Side-chain substitutions in a minibinder against Cys-tRNA(Pro)/Cys-tRNA(Cys) deacylase

The target was Cys-tRNA(Pro)/Cys-tRNA(Cys) deacylase: MTPALDLLKKVRAEHRIHSYEHDPKAASYGLEAAEKLGLDPAQVFKTLLASSEKGELLVAVVPVVGSLDLKALAHAAGVKKVEMADPAAAQRSTGYLLGGISPLGQKKRLRTFIDITAQPFPTIFVSAGRRGLEVELSAAVLAEHTQATFAPIGRA

The starting binder was: MTEEELRRQARRFRRRQARRAREVYREARAGRLSPEERERAIEEFAGIFDMMDAQVPDDPEEARALRARINRAIALLER

A model of the two together, with the target as the first chain:
């Protein structure tokens, strides 16, 4: 179905798939997912890409109710500075369209950081690789299959 | 990272996205985008708002103008 779901099935990771009919006019994909699925917005996470000063792409998973803290991400990654990735490079490297990036099953292996606010929840929700398709899984399982580091990279 | 570096990043990002939005709008008006290209453009633009939110708010008026331009492009693509 998607590379993210194919990965989870292949490794037999515990997860649940959720789908909803997306509205093309929605300005925030993550808030739409929370509303349409009846979820606590703090439990829903978006996936963004940033680029370091040396051109390394980094994957950041932060709550949909907040934004990515670029200084915090640079610190967590041990790099001098980061900026938001070029959209074309982000899509090419991950194999996903920007509005549906999953941290799972990306075309290239990229260092991945998950905001620490994910840890207290029994499960969280991230895109499964296209708009209108979410996957629910524990933050620990997500970190295992993305080789992610937890860090305080989000801001309210 | 310095405040000036962050401001430069924000301005560069907005200029690139404004250029992209104008290009897509023109292609859509001309009928030169396939249904698949239209869907990809909508998804790309929707993802841009979260990336804009990560930028420092160095020029709120220019940021609002860019959001308006993107929304206008999305509206055309959805017709």

All structures and binding outcomes described here were computed, and none came from an assay.

The first variant changed binder leucine 6 to proline and phenylalanine 49 to glutamine. Put simply, it was predicted to stick less tightly than the parent, meaning the best design so far. Position 6 lost a faint contact with target Lys71, position 49 still only grazed the loop around target Ala27, and packing on target Lys81 and Leu98 was lost elsewhere. Proline may have disturbed helix 1, but neither substitution was tested alone.

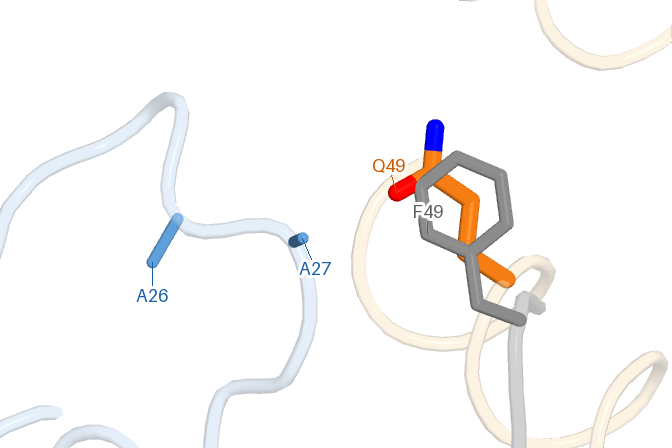
Phenylalanine 49 (gray) to glutamine (orange), with target Ala26 and Ala27 in blue. Each close-up shows one of several predicted models, with close polar atoms joined by dashes; the text follows the consensus of the predictions, so the two can differ.

Changing glutamate 5 to serine and aspartate 53 to serine rendered the binder far less potent in the prediction, with no reliable bound structure. Glu5 had formed a salt bridge with target Lys81, which a short, neutral serine cannot reproduce. Asp53 had bonded to target Arg155 through its backbone, so the role of its side chain was less clear.

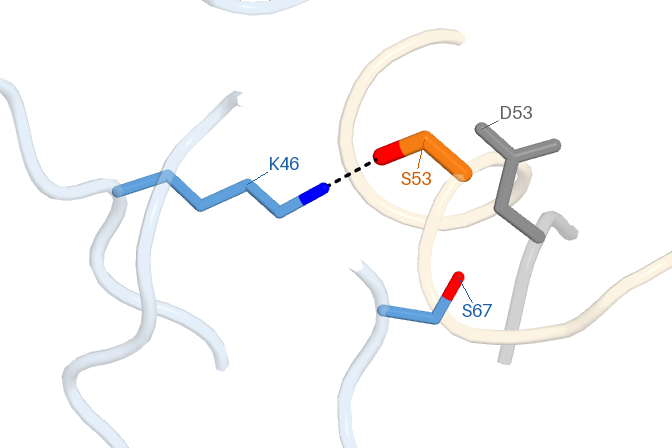
Aspartate 53 to serine, with target Lys46 and Ser67.

With arginine 40 changed to tyrosine and glutamate 78 to tryptophan, the binder was a predicted hit comparable to the parent. Tyr40 kept the packing on target Leu97 and added a hydrogen bond to target Gln91, while Trp78 lay against target Pro24 as glutamate had. Binder Ile48 lost its packing on target Leu98, perhaps offsetting the gain. The parent was retained.

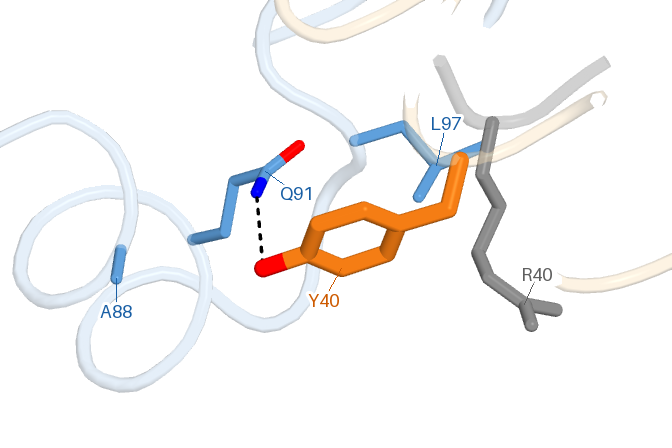
Arginine 40 to tyrosine, with target Ala88, Gln91 and Leu97.

Alanine 28 to isoleucine was computed to be strongly affinity-lowering. This helix 1 position had no lasting contact with the target, so contacts did not explain why the variant could not be placed reliably. The larger, branched side chain may have disrupted the binder's own fold.

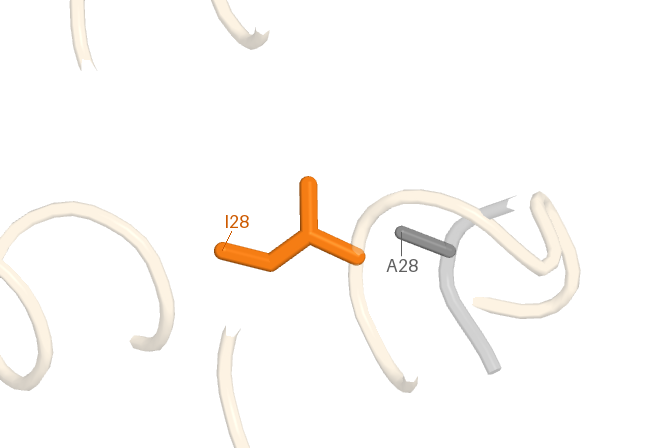
Alanine 28 to isoleucine, with no target residue near enough to draw.

Glutamine 9 to tyrosine with glutamate 78 to arginine was expected to weaken binding greatly, and gave no trustworthy complex. Gln9 had hydrogen-bonded to the backbone of target Val82 and rested against target Glu83, while Glu78 met target Pro24. A rigid ring probably could not mimic the amide, although the charge reversal at 78 may also have mattered.

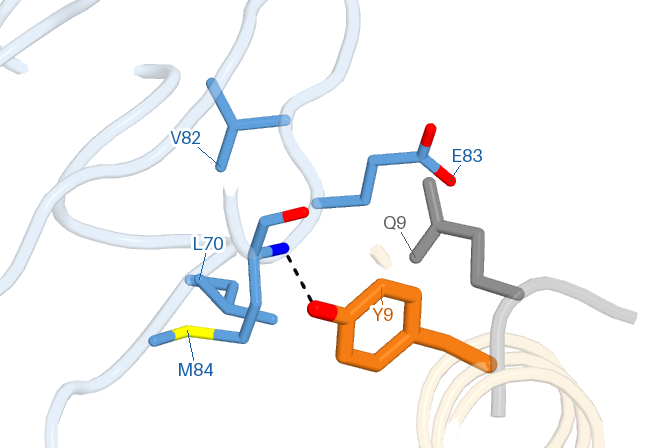
Glutamine 9 to tyrosine, with target Leu70, Val82, Glu83 and Met84.

Put simply, isoleucine 74 to valine made the modelled binder stick far less tightly, leaving its placement uncertain. Ile74 had only brushed target Pro24, which hardly explained such a cost for one carbon atom. It may have helped hold helix 3 against the rest of the binder.

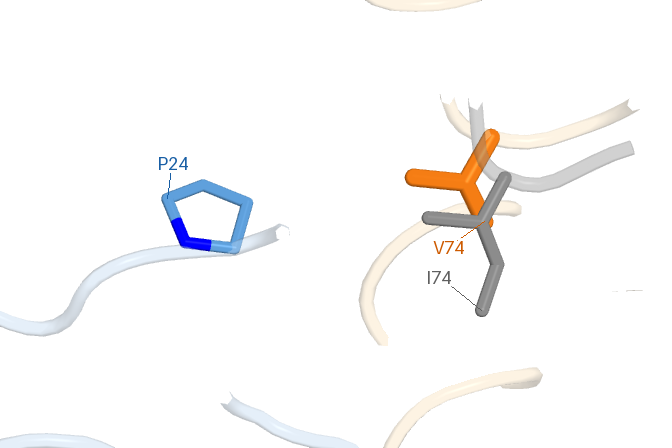
Isoleucine 74 to valine, with target Pro24.

Methionine 1 to glutamine rendered the binder more potent in the prediction. Gln1, in the loop at the start of the chain, kept methionine's packing on target Lys81 and added a hydrogen bond to the backbone of target Val82. A polar tip with similar reach apparently suited this strand better. This variant became the parent.

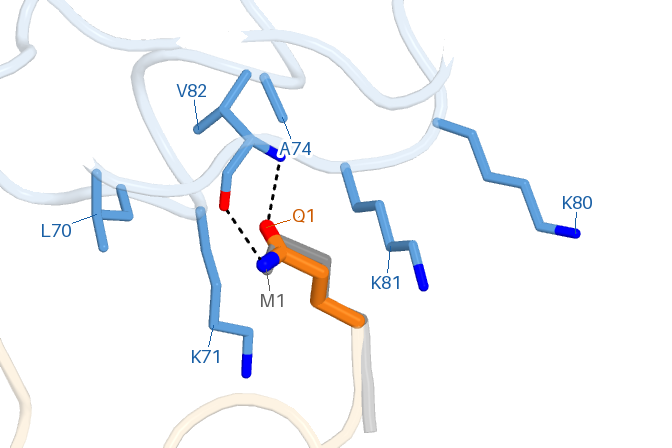
Methionine 1 to glutamine, with target residues including Lys81 and Val82.

The binder with alanine 54 changed to glutamine was a far weaker predicted hit than its new parent. Ala54, in helix 2, had nestled against target Leu68 and Met84, with its backbone bonded to target Arg155. Gln54 reached target Leu48 and Ser67 and bonded to the Leu68 backbone, but binder Leu6 and Phe13 lost their packing on target Lys71 and Met84, respectively. The extra bulk seemed to gain local contacts at the expense of helix 1.

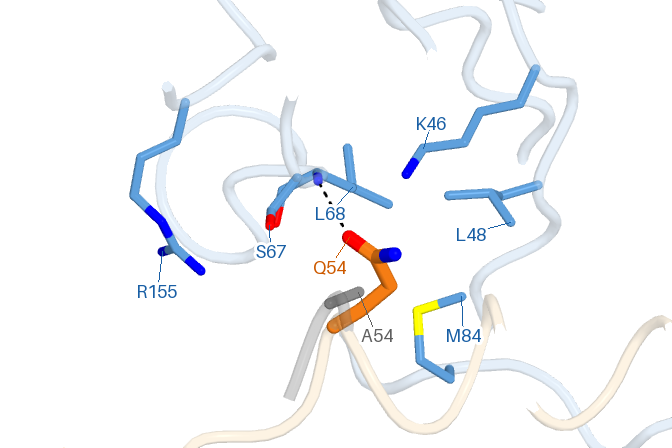
Alanine 54 to glutamine, with target residues including Leu48, Ser67, Leu68 and Met84.

The variant combining alanine 54 to tryptophan and glutamate 78 to tryptophan was computed to be strongly affinity-lowering, with no dependable binding geometry. Trp78 had been tolerated in an earlier pair, so crowding at position 54, near target Leu68 and Met84, was a plausible but unproven explanation.

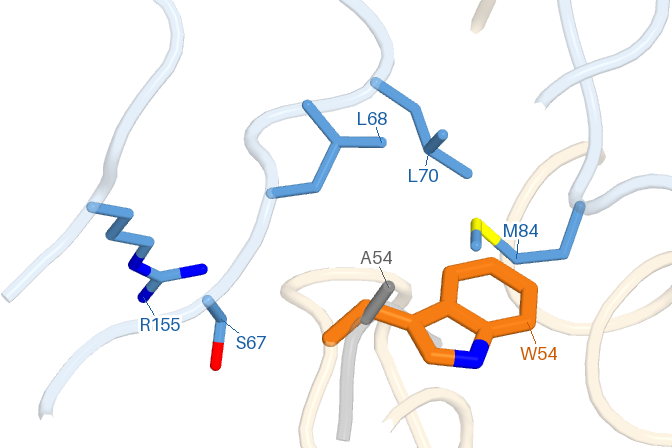
Alanine 54 to tryptophan, with target residues including Leu68, Met84 and Arg155.

Phenylalanine 13 to valine with arginine 40 to phenylalanine was expected to weaken binding sharply, and no convincing complex emerged. Phe13 had covered target Met84 and Pro87, and Arg40 had lain along target Leu97. Valine may have been too short to replace the ring, though the two effects were not separated.

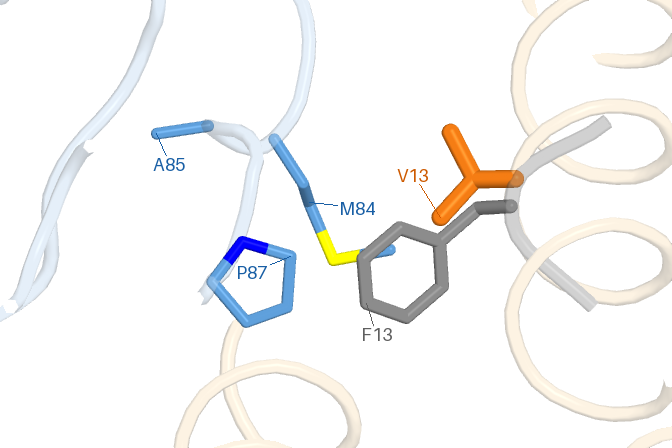
Phenylalanine 13 to valine, with target Met84, Ala85 and Pro87.

Glutamine 55 to leucine with isoleucine 74 to leucine made the binder stick less tightly in the model. Loop residue 55 still skimmed target Met84 and Arg155 but no longer Leu70, and residue 74 lost its light touch on target Pro24. Such marginal contacts offered little explanation.

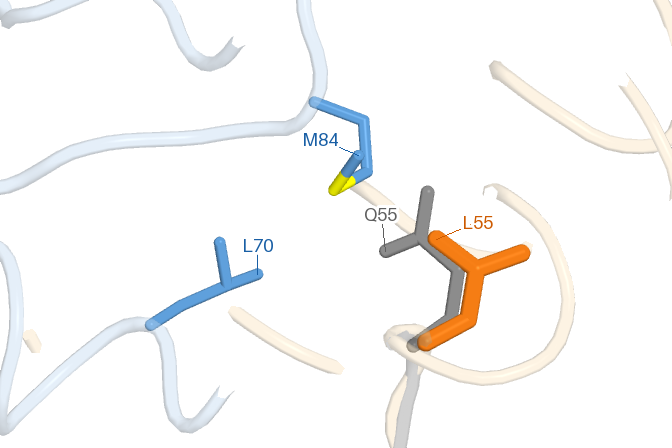
Glutamine 55 to leucine, with target Leu70 and Met84.

Methionine 51 to alanine rendered the modelled binder far less potent, with no well-defined bound position. Met51 had extended from helix 2 onto target Met84, Ala85 and Leu98. A lone methyl group probably left that hydrophobic patch unfilled.

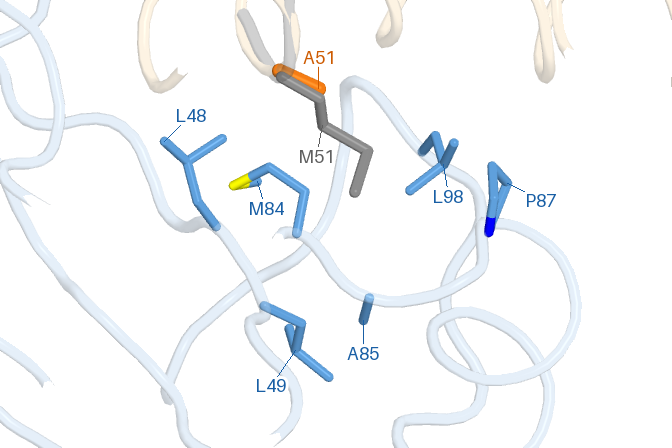
Methionine 51 to alanine, with target residues including Met84, Ala85 and Leu98.

With leucine 6 changed to valine and phenylalanine 13 to histidine, the binder was a far weaker predicted hit than the parent, and its orientation was unresolved. Leu6 had leaned on target Lys71, and Phe13 on target Met84 and Pro87. Valine is shorter and less favorable in helices, and histidine is more polar than phenylalanine, so either could have loosened helix 1.

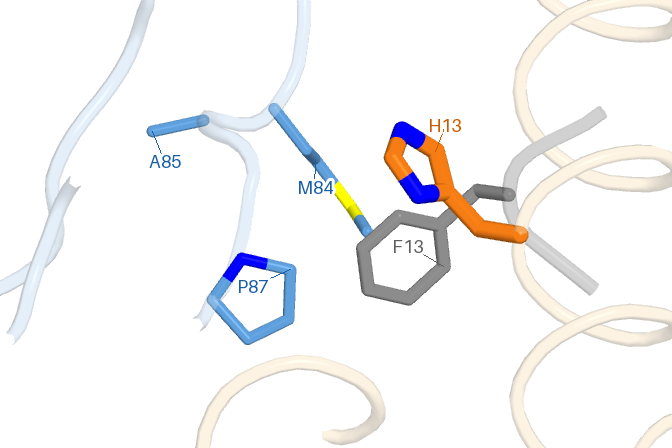
Phenylalanine 13 to histidine, with target Met84, Ala85 and Pro87.

Arginine 12 to asparagine with methionine 51 to tryptophan was computed to be strongly affinity-lowering. Trp51 kept target Met84 and Leu98, reached Leu48 and Leu49, and bonded to the Ala85 backbone. However, position 12 lost its salt bridge to target Glu83, Gln9 its bond to target Val82, and Phe13 its packing on target Met84. As at position 54, added local contacts came with losses along helix 1.

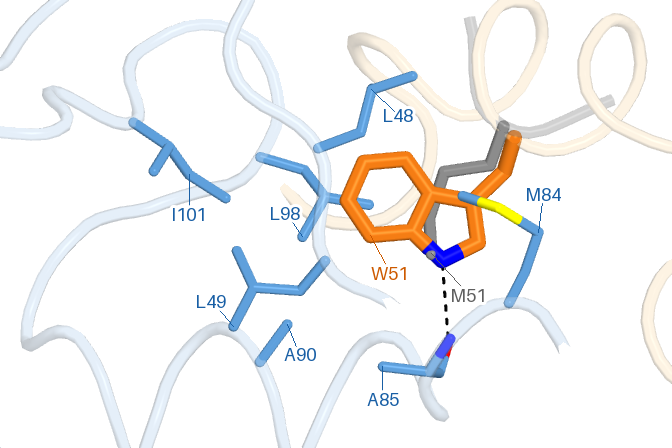
Methionine 51 to tryptophan, with target residues including Leu48, Met84, Ala85 and Leu98.

Isoleucine 48 to lysine was expected to weaken binding greatly, and yielded no credible bound structure. Ile48, in helix 2, had sat against target Pro87 and Leu98. Lysine likely brought a charge onto a nonpolar surface that could not compensate for it.

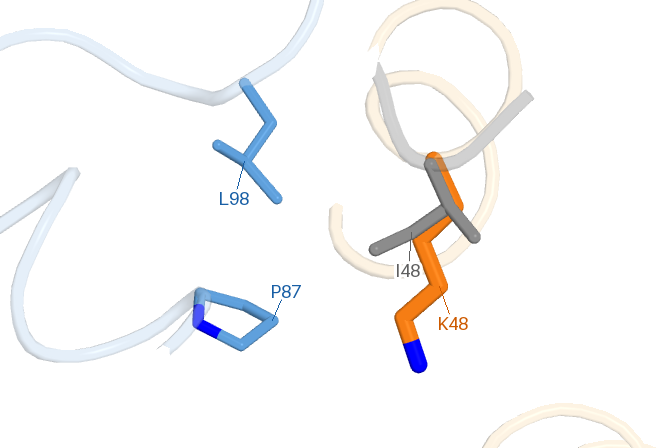
Isoleucine 48 to lysine, with target Pro87 and Leu98.

Put simply, glutamine 17 to leucine with asparagine 71 to arginine made the modelled binder stick far more tightly. Leu17 only grazed target Pro87, as glutamine had, and position 71 gained just a faint contact with target Ala27. Elsewhere, binder Arg16 formed a salt bridge with target Glu83, Arg20 settled on target Pro87, and Ile42 on target Pro24. Meanwhile Gln1 lost its bond to target Val82, and Leu6 and Ile48 came away from target Lys71 and Pro87. The pair may have acted indirectly by reseating the helices, and neither could be credited alone. Both joined Gln1 in the new parent.

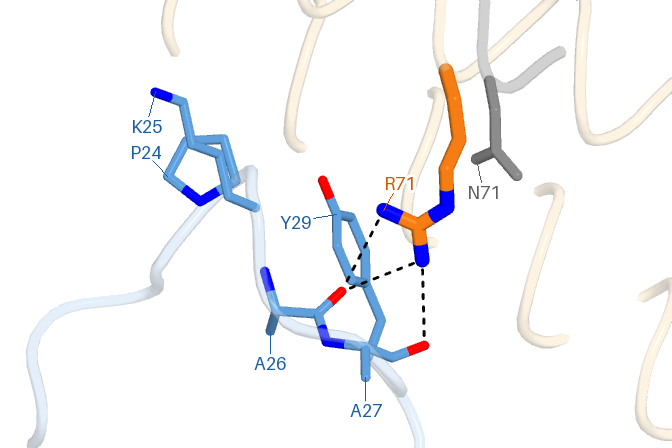
Asparagine 71 to arginine, with target residues including Pro24, Ala27 and Tyr29.

Arginine 40 to aspartate with isoleucine 48 to leucine rendered the binder far less potent in the prediction. Asp40 still met target Leu97, and Leu48 packed against target Pro87 and Leu98, where isoleucine had only skimmed the latter. Binder Leu17 gained packing on Pro87, and Glu44 shifted its packing from target Leu97 to Gln91 and Leu98. But Arg20 and Ile42 lost their recently gained contacts, suggesting that the parent's seating was partly undone.

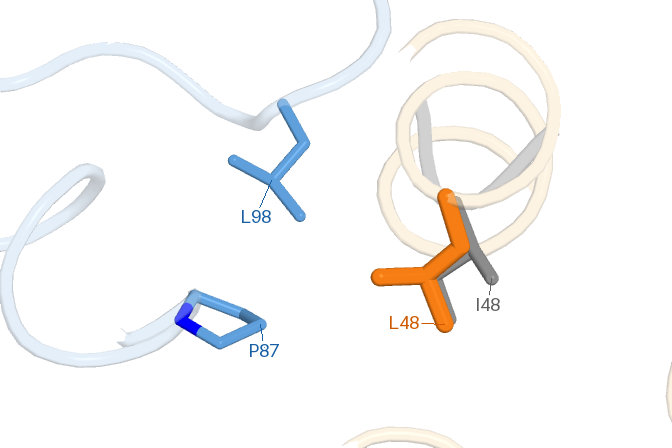
Isoleucine 48 to leucine, with target Pro87 and Leu98.

The binder with phenylalanine 13 changed to tyrosine was a far weaker predicted hit than the parent. The ring stayed on target Met84, and binder Asp50 and Met51 picked up target Tyr29 and Leu48. However, Arg20 left target Pro87, and Glu43 lost both its packing and its backbone hydrogen bond with target Gly99. Accommodating the hydroxyl may have shifted the whole binder.

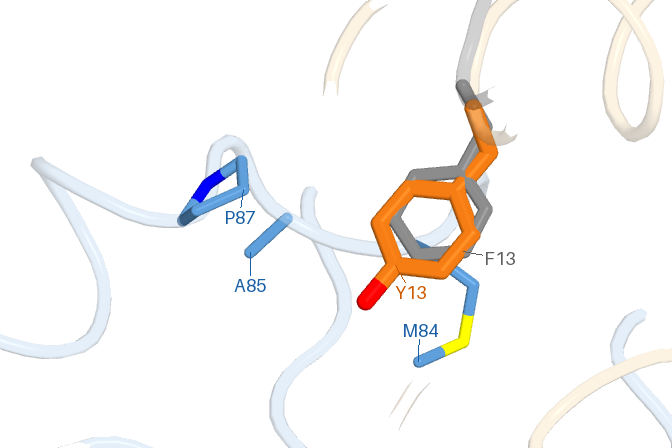
Phenylalanine 13 to tyrosine, with target Met84, Ala85 and Pro87.

The best design carried methionine 1 to glutamine, glutamine 17 to leucine and asparagine 71 to arginine. It had a confidently modelled interface and was predicted to bind far better than the start.

Its sequence was: QTEEELRRQARRFRRRLARRAREVYREARAGRLSPEERERAIEEFAGIFDMMDAQVPDDPEEARALRARIRRAIALLER

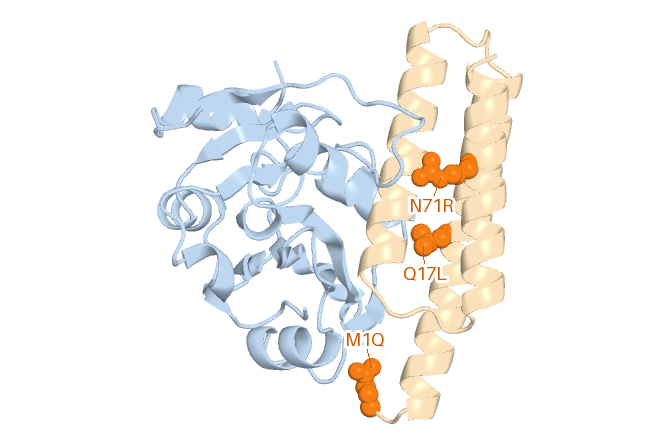
The final complex, with the target pale blue, the binder pale orange and the substituted side chains as orange spheres.

Overall, the predictions favored closely fitted nonpolar side chains around target Met84, Pro87 and Leu98: phenylalanine at binder position 13, methionine at 51 and isoleucine at 48, with a small alanine at 54 beside target Leu48 and Leu68. Along the target's Lys81 to Glu83 stretch they favored long polar residues, with glutamines at 1 and 9 and arginines at 12 and 16, the latter pair balancing Glu83.

In the final model, helix 2 also held the target's loops, with binder Glu43 hydrogen-bonded to target Gly99, Gly100 and Arg131, Glu44 to target Gln91, and Asp50 salt-bridged to target Arg131. Binder Ile42, Ala46, Phe49, Ile74 and Glu78 covered target Pro24 and Tyr29. Leu17 and Arg71 were favored together despite making little direct contact.

The predictions argued against extra bulk at 28 or 54, shortening 51 or 74, a positive charge at 48 and a ring hydroxyl at 13. They also disfavored several variants that gained contacts at the substituted position while losing them elsewhere, so each side chain was best judged by the fit of the whole interface.